Target, a signal recognition particle sequence from Alphaproteobacteria: MRWLVPLLLCTYATAGAAQDLKSMTLANELGSVLASEELCDLSYNQSAIAAFIEKRVKADDLGFATNLRMMTAGQEFQLKGISASSKTAHCAQIRRVAKAYGFVS

Starting binder, a nanobody: DVQLVESGGGLVQPGGSLRLSCAASGFTISSAVMGWFRQAPGKEREFIGAIKPGSDDTFYAVSVKGRFTISRDNSKNTLYLQMNSLRPEDTAVYYCAALVPPPGYSGFWQFYWGQGTLVTVSS

Predicted structure:
């Protein structure tokens, strides 16, 4: 018998898996900040990053670390193409957010 | 209308090889973070690896590093997973995943999943 992947309802297949909105929102926001460390000439406190995650991410959210890594990779790519003025504006905001998160002094 | 369709799953002996494909539509895979996950019966979904947008830079879970290789063909909008030196513990449903950028530079990146393809590694 053939082991063909059946087209089990194309509409069902295209829906993808449901995502926890809070967890994904946090991964997106944190991913942007982490992706900007090198771009904005920052050096984050690693213990502060760990503490930030421990405070906000449920212990049973086992996919968060992977989602964050993928989000960070996507943001790194997107930021490579920005103009000098956009970089200046972006990094000005990143410095403020990183300070608010406790990643920098 | 994002769609991800996996193919290439099947029965393979330990030590064997298998290549999975993921045909993508509704977006350009070169602009997305493309990845593979798997779920064995009774276990949590496990990350396998991903390929970064705009390059061939990849990263892998420790459990598959050196045995599995992710690649893509942008002209066919298709992602691949080459699995070598397969073991019984690699038996799982394998899922293609896409993290697709928001339109413009605002909004959130969105995760999309295929329906999966079964890989059985049996001695």
């Amino acid at each position: 018998m053939r082991w063909l992947v059946p087209l089990l309802l194309c509409t069902y297949a295209t829906a993808g898996a449901a995502q926890d909105l809070k967890s994904m929102t946090l991964a997106n926001e944190l991913g942007s900040v982490l992706a900007s460390e090198e771009l904005c000439d920052l050096s984050y406190n690693q213990s502060a990053i760990a503490a930030f995650i421990e405070k906000r991410v449920k212990a049973d959210d086992l996919g968060f670390a992977t989602n964050l890594r993928m989000m960070t990779a996507g943001q790194e790519f997107q930021l490579k193409g920005i103009s000098a003025s956009s970089k200046t504006a972006h990094c000005a905001q990143i410095r403020r957010v990183a300070k608010a998160y406790g990643f920098v002094s | 209308d994002v769609q991800l369709v996996e193919s290439g799953g099947g029965l393979v002996q330990p030590g064997g090889s298998l290549r999975l494909s993921c045909a993508a539509s509704g977006f350009t895979i070169s602009s997305a973070v493309m990845g593979w996950f798997r779920q064995a019966p009774g276990k949590e979904r496990e990350f396998i690896g991903a390929i970064k947008p705009g390059s061939d830079d990849t990263f892998y879970a420790v459990s598959v590093k050196g045995r599995f290789t992710i690649s893509r063909d942008n002209s066919k909008n298709t992602l691949y997973l080459q699995m070598n030196s397969l073991r019984p513990e690699d038996t799982a449903v394998y899922y293609c995943a896409a993290l697709v950028p928001p339109p413009g530079y605002s909004g959130f990146w969105q995760f999309y999943w295929g329906q999966g393809t079964l890989v059985t590694v049996s001695s």

The site is mostly helical, formed by a target stretch around Met24 and Asn28 and another from Thr66 to Gln78. It mixes greasy side chains, such as Met70, Met71 and Phe77, with polar ones. Numbering runs sequentially along each chain and follows no antibody scheme. All structures and binding effects described here are computed predictions, not measurements.

## Candidate 1: L99M

Binder Leu99, in CDR3, rests against target Met70 and Met71. Is L99M a gain, a loss or neutral for binding?

Prediction: A large loss. The binder cannot be placed reliably on the target. Methionine is also greasy, but its flexibility may make it a poorer brace. The starting design remains the running best.

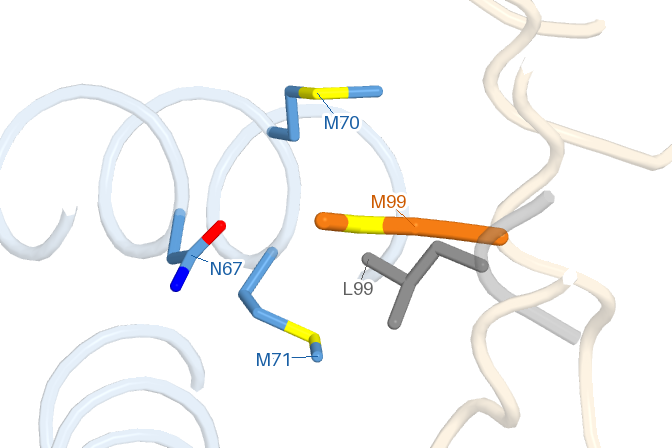
L99M near target Met70 and Met71, with the old side chain gray, the new one orange and target residues blue. In every panel, a dashed line is a polar contact in that particular model; some don't hold up in repeat predictions, and the text doesn't count them.

## Candidate 2: P53I and F108Q

Binder Pro53, in CDR2, touches target Phe77, while Phe108 in CDR3 meets target Thr25 and Asn28. Are P53I and F108Q likely to make the binder stickier?

Prediction: No, likely far less sticky. No dependable binding arrangement emerges. Losing either proline's rigidity or the aromatic ring could be responsible.

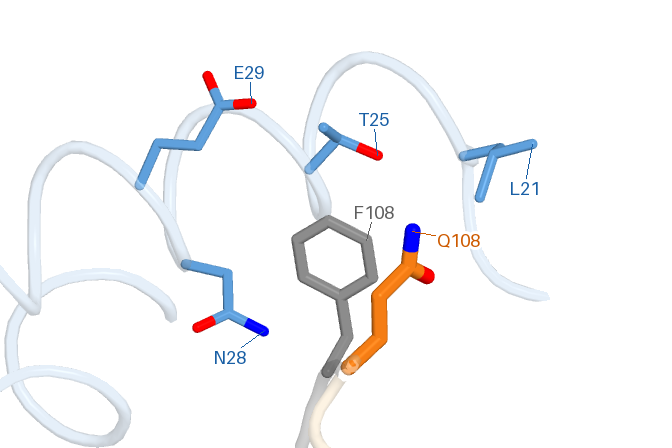
F108Q, overlaid on the earlier pose, near target Thr25, Asn28 and Glu29.

## Candidate 3: L99Y

Does L99Y, replacing the binder leucine that lies against target Met70 and Met71, sacrifice binding strength?

Prediction: No, strength is roughly preserved. Tyrosine still touches both methionines and adds a hydrogen bond to target Asn28. There seems to be room for a ring, though the bond may only repay the cost of burying a hydroxyl. The running best keeps Leu99.

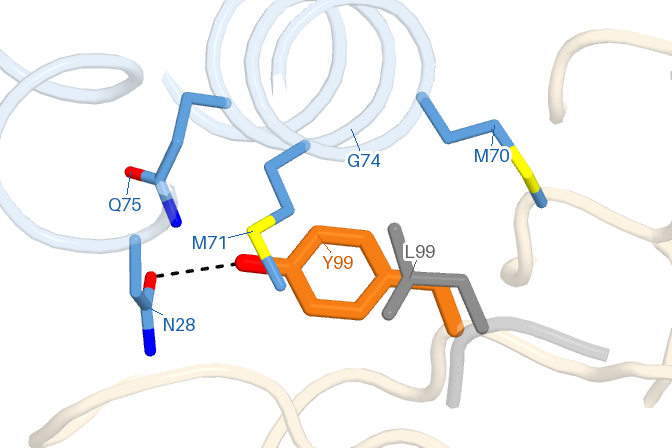
L99Y beside target Asn28, Met70 and Met71.

## Candidate 4: F59D and Y112Q

Binder Phe59, in CDR2, leans on target Arg69 and Met70, while Tyr112 in CDR3 makes no lasting contact. If the binder carried F59D and Y112Q, would binding get stronger?

Prediction: No, it would weaken sharply, leaving the binder's position uncertain. Aspartate might complement arginine's charge, but probably cannot replace a ring against methionine. Y112Q may also contribute.

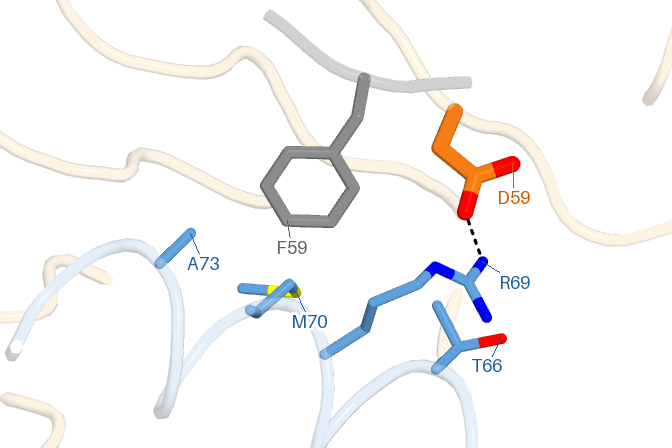
F59D beside target Arg69 and Met70.

## Candidate 5: A32G and P102S

Neither Ala32 in CDR1 nor Pro102 in CDR3 touches the target consistently. Is A32G with P102S a gain, a loss or neutral?

Prediction: A gain, and both changes enter the running best. Neither new residue makes steady contact. However, the backbones of binder Gly107 and Trp109 now hydrogen-bond to target Gln75 and Asn28 respectively, and Trp109 also rests against Gln75. One or both changes may let CDR3 settle closer.

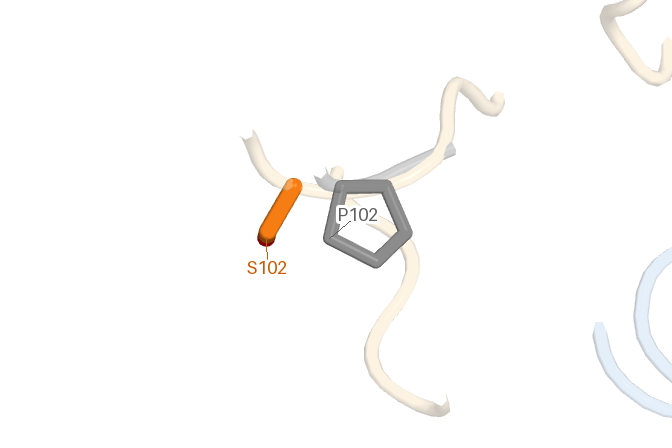
P102S, with no target residue near enough to draw.

## Candidate 6: G35I and L99I

Binder Gly35, in CDR1, has no regular target partner, and Leu99 touches target Met70 and Met71. Are G35I and L99I likely to make the binder stickier?

Prediction: No, likely much less sticky than the running best. The complex is too uncertain to interpret. Isoleucine branches next to the backbone and may crowd either position.

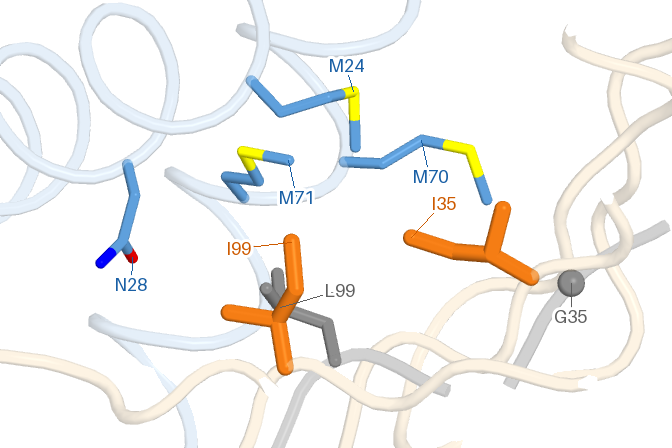
G35I and L99I with target Met24, Asn28, Met70 and Met71.

## Candidate 7: G35R

Does G35R, replacing that same binder glycine with no steady contact, sacrifice binding strength?

Prediction: Yes, a great deal is sacrificed, and no reliable fit remains. Lost glycine contacts cannot explain this. A long, charged side chain may simply have no room here.

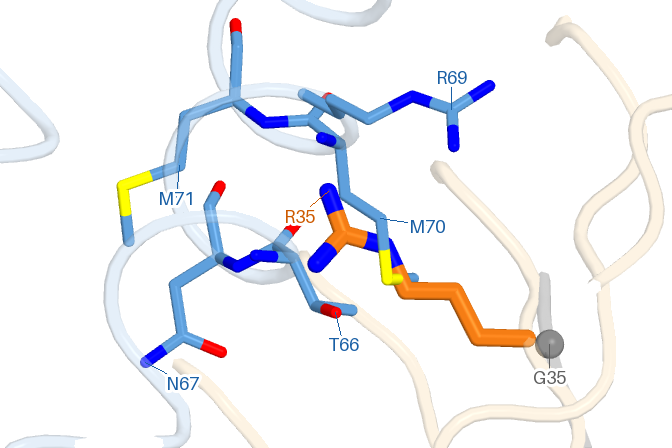
G35R, overlaid on the earlier pose, near target Asn67 and Met70.

## Candidate 8: S106P and F108Y

In the running best's CDR3, Ser106 makes no lasting contact and Phe108 touches target Asn28. If the binder carried S106P and F108Y, would binding get stronger?

Prediction: Yes, it would, and both changes are carried forward. Binder Tyr108 lies against target Thr25, Asn28 and Glu29 and hydrogen-bonds to Glu29, whose carboxylate suits a hydroxyl donor. Binder Pro106 has no steady contact but may stiffen the loop. Their contributions cannot be separated.

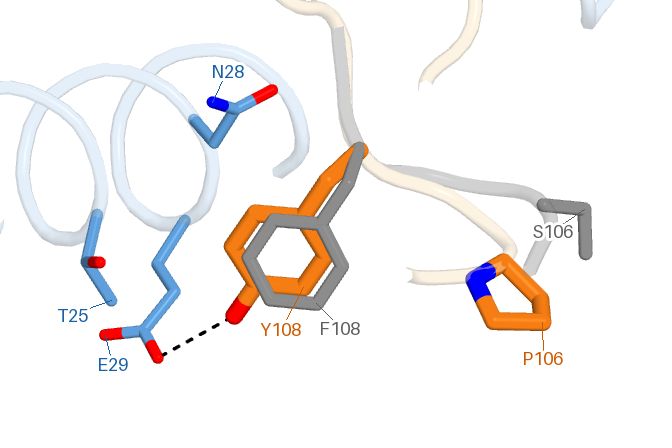
S106P and F108Y near target Thr25, Asn28 and Glu29, with the old binder overlaid on the new pose.

## Candidate 9: F111L

Binder Phe111, in CDR3, nestles among target Asn67, Met70 and Met71. Is F111L a gain, a loss or neutral?

Prediction: A large loss, with no trustworthy placement of the binder. Leucine is still hydrophobic, so the ring's size and flat face probably matter. Aromatic rings often pair well with methionine sulfur.

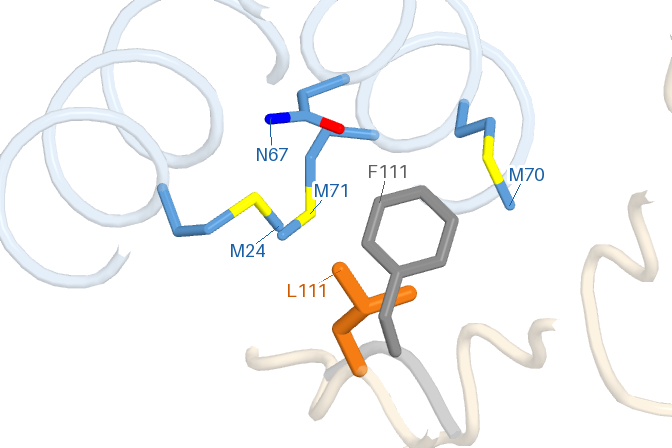
F111L among target Met24, Asn67, Met70 and Met71.

## Candidate 10: G107R

Binder Gly107, in CDR3, hydrogen-bonds through its backbone to target Gln75. Is G107R likely to make the binder stickier?

Prediction: Yes, likely stickier, and this becomes the running best. Arg107 keeps the backbone bond, and binder Pro106 gains one to target Gln78. The arginine side chain shows no steady contact of its own, so the benefit may come from replacing a flexible glycine and steadying the loop.

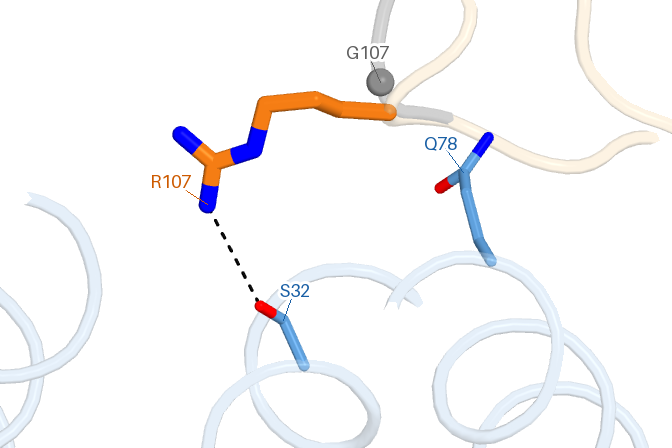
G107R near target Ser32 and Gln78.

## Candidate 11: F59E and R107H

Binder Phe59 covers target Arg69 and Met70, and the backbone of binder Arg107 bonds to target Gln75. Do F59E and R107H sacrifice binding strength?

Prediction: Yes, severely. The binder finds no convincing position. As with F59D, an acid may be a poor substitute for the ring, but a second change again clouds the cause.

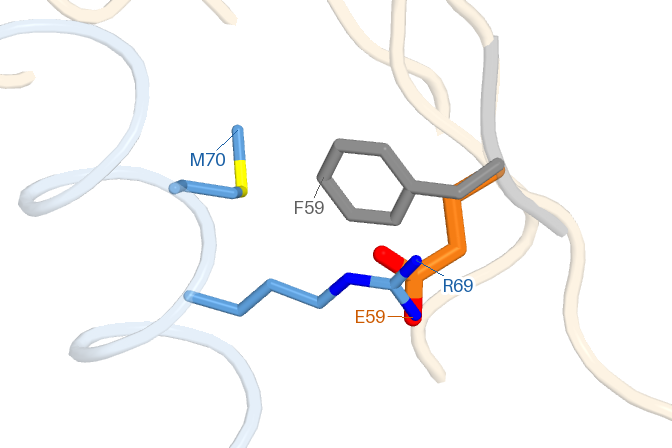
F59E, overlaid on the earlier pose, beside target Arg69 and Met70.

## Candidate 12: Y108T and W109Q

Binder Tyr108 touches target Asn28 and hydrogen-bonds to Glu29. Binder Trp109 lies over target Gly74 and Gln78, bonding to Gln78 and, by its backbone, to Asn28. With Y108T and W109Q, would binding get stronger?

Prediction: No, it would weaken greatly. The binder shifts, and its Thr108 only grazes target Asn28 and Gln75. Its Gln109 meets target Met71, Gly74 and Gln75 and bonds to Met71's backbone, while its Pro106 loses the bond to Gln78. The smaller side chains probably cannot fill the space the rings leave.

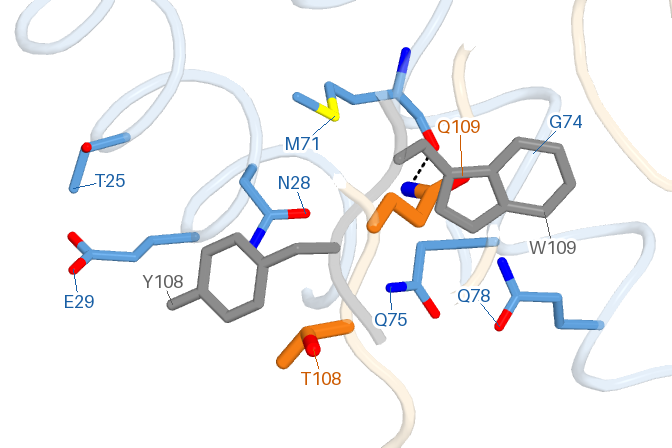
Y108T and W109Q near target Asn28, Glu29, Met71, Gly74 and Gln78.

## Candidate 13: Y108F and F111L

Binder Tyr108 engages target Asn28 and Glu29, while binder Phe111 now touches target Met24, Asn67 and Met70. Is Y108F with F111L a gain, a loss or neutral?

Prediction: A large loss, and the new contacts are unresolved. Y108F removes the hydroxyl that suits Glu29, but F111L is damaging alone and could account for the result.

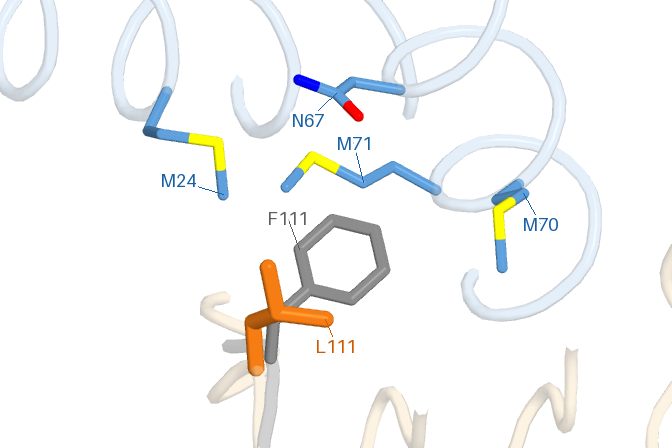
F111L, overlaid on the earlier pose, near target Met24, Asn67 and Met70.

## Candidate 14: G54F and F111E

Binder Gly54, in CDR2, just brushes target Phe77, and binder Phe111 sits against target Met24, Asn67 and Met70. Are G54F and F111E likely to make the binder stickier?

Prediction: No, likely far less sticky, with no credible bound arrangement. Burying a charge among methionines is probably costly, while the effect of G54F alone is unknown.

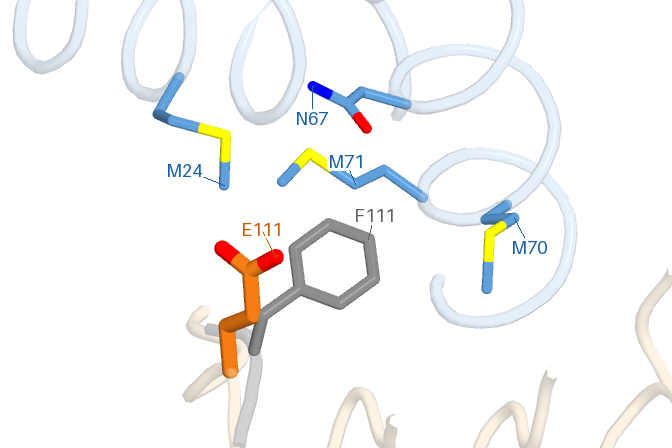
F111E, overlaid on the earlier pose, near target Met24, Met70 and Met71.

## Candidate 15: P101H

Binder Pro101, in CDR3, makes only glancing contact with target Gln78. Does P101H sacrifice binding strength?

Prediction: Yes, heavily. Histidine presses against Gln78, but binder Pro106 and Trp109 lose their hydrogen bonds to that residue, and binder Arg107 loses its bond to target Gln75. Proline probably holds the loop in the shape those bonds need.

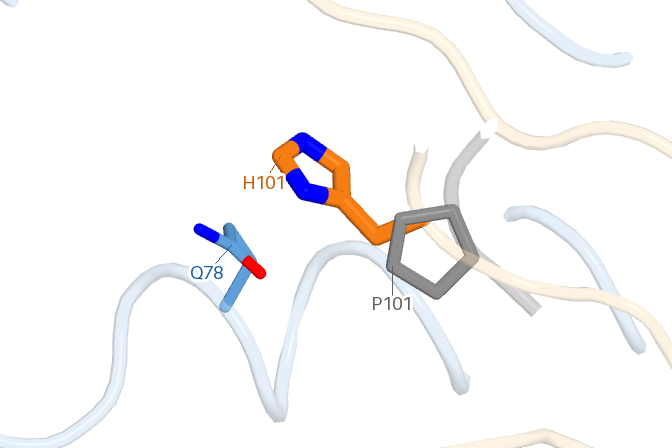
P101H beside target Gln78.

## Candidate 16: Y108T and F111L

Binder Tyr108 meets target Asn28 and Glu29, and binder Phe111 meets target Met24, Asn67 and Met70. If the binder carried Y108T and F111L, would binding get stronger?

Prediction: No, it would be much weaker, without a well-defined fit. Both rings are gone, but F111L may be explanation enough, so this says little about threonine.

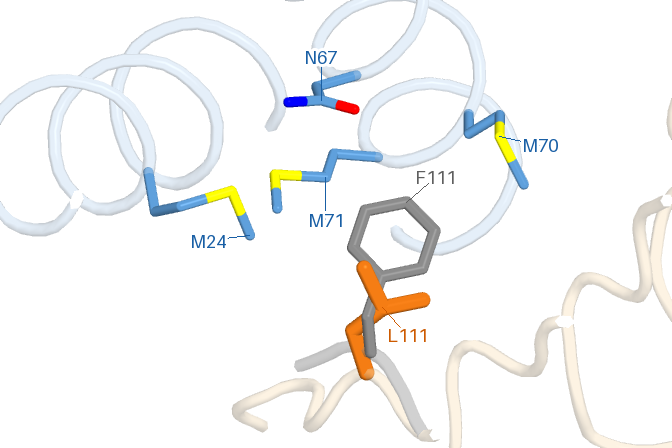
F111L, overlaid on the earlier pose, among target Met24, Asn67 and Met70.

## Candidate 17: F111N

Is F111N, replacing the binder ring that touches target Met24, Asn67 and Met70, a gain, a loss or neutral?

Prediction: A large loss. The binder's placement becomes unreliable. A small amide could in principle pair with Asn67, but it probably leaves the methionines poorly covered.

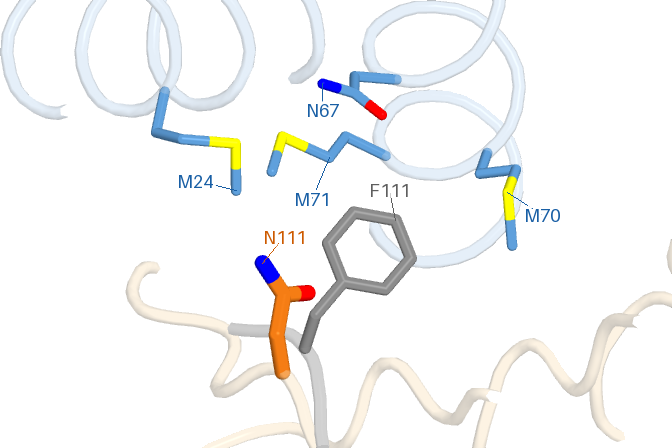
F111N, overlaid on the earlier pose, near target Met24, Asn67 and Met70.

## Candidate 18: R107L and W109N

Binder Arg107 bonds through its backbone to target Gln75, and binder Trp109 engages target Asn28, Gly74 and Gln78. Are R107L and W109N likely to make the binder stickier?

Prediction: No, likely much less sticky, and no contacts can be assigned with confidence. Asparagine can form hydrogen bonds but lacks tryptophan's broad surface, which may be the problem. R107L could add to it.

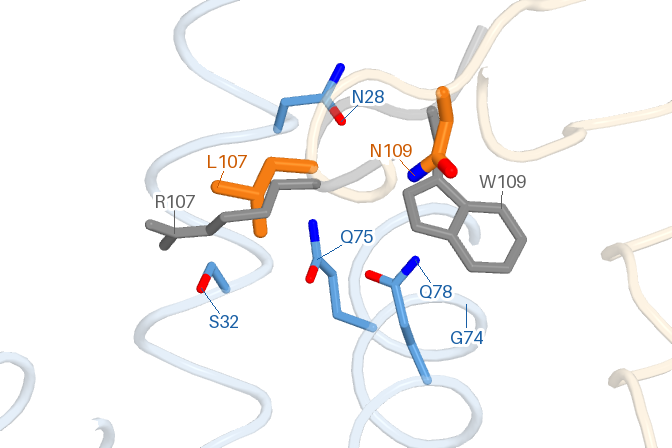
R107L and W109N, overlaid on the earlier pose, near target Asn28, Gly74, Gln75 and Gln78.

## Candidate 19: W109Y and F111S

Binder Trp109 contacts target Asn28, Gly74 and Gln78, and binder Phe111 contacts target Met24, Asn67 and Met70. Do W109Y and F111S sacrifice binding strength?

Prediction: Yes, by a wide margin, and the bound geometry is uncertain. Serine probably leaves a gap beside the methionines, so whether tyrosine could stand in for tryptophan remains open.

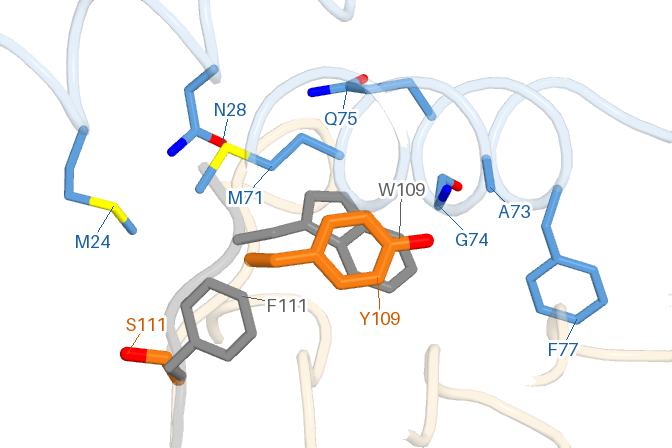
W109Y and F111S, overlaid on the earlier pose, near target Met24, Asn28, Met71 and Gly74.

## What does this target want from a binder?

The best design overall is candidate 10, carrying A32G, P102S, S106P, G107R and F108Y. It is predicted to bind far better than the start, with moderate confidence in the modelled interface.

Final sequence: DVQLVESGGGLVQPGGSLRLSCAASGFTISSGVMGWFRQAPGKEREFIGAIKPGSDDTFYAVSVKGRFTISRDNSKNTLYLQMNSLRPEDTAVYYCAALVPSPGYPRYWQFYWGQGTLVTVSS

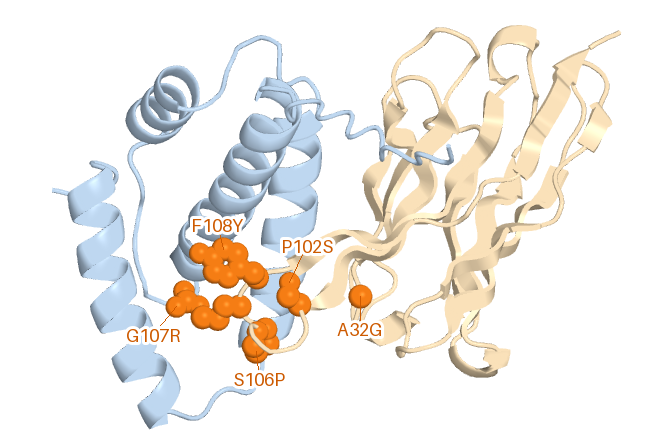
The final complex, with the target pale blue, the binder pale orange and side chains that differ from the start as orange spheres.

The predictions favor a hydrophobic cradle around target Met70, built from binder Val33, Phe37, Ala50, Phe59, Leu99 and Phe111. Beside it, binder Phe47 meets target Thr66, binder Lys52 meets target Ala73, and binder Ser31 and Pro53 meet target Phe77. The clearest preference is for phenylalanine at binder position 111, where even leucine fares badly. Position 99 accepts leucine or tyrosine but not methionine. A ring also seems preferable at 59, though its replacements appear only alongside other changes.

At the polar part of the site, the predictions favor large rings that also form hydrogen bonds: binder Tyr108 against target Glu29, and binder Trp109 over target Gly74 and Gln78. That evidence also comes from paired changes. Loop shape appears important too, since the CDR3 backbone bonds to target Asn28, Gln75 and Gln78. The favored binder keeps Pro101 and carries Gly32, Ser102, Pro106 and Arg107.

The predictions argue against bulk at binder Gly35, acids or small polar residues in the cradle, and shrinking the aromatic side chains at the interface. They also warn against gaining a local contact at the expense of the loop's hydrogen bonds.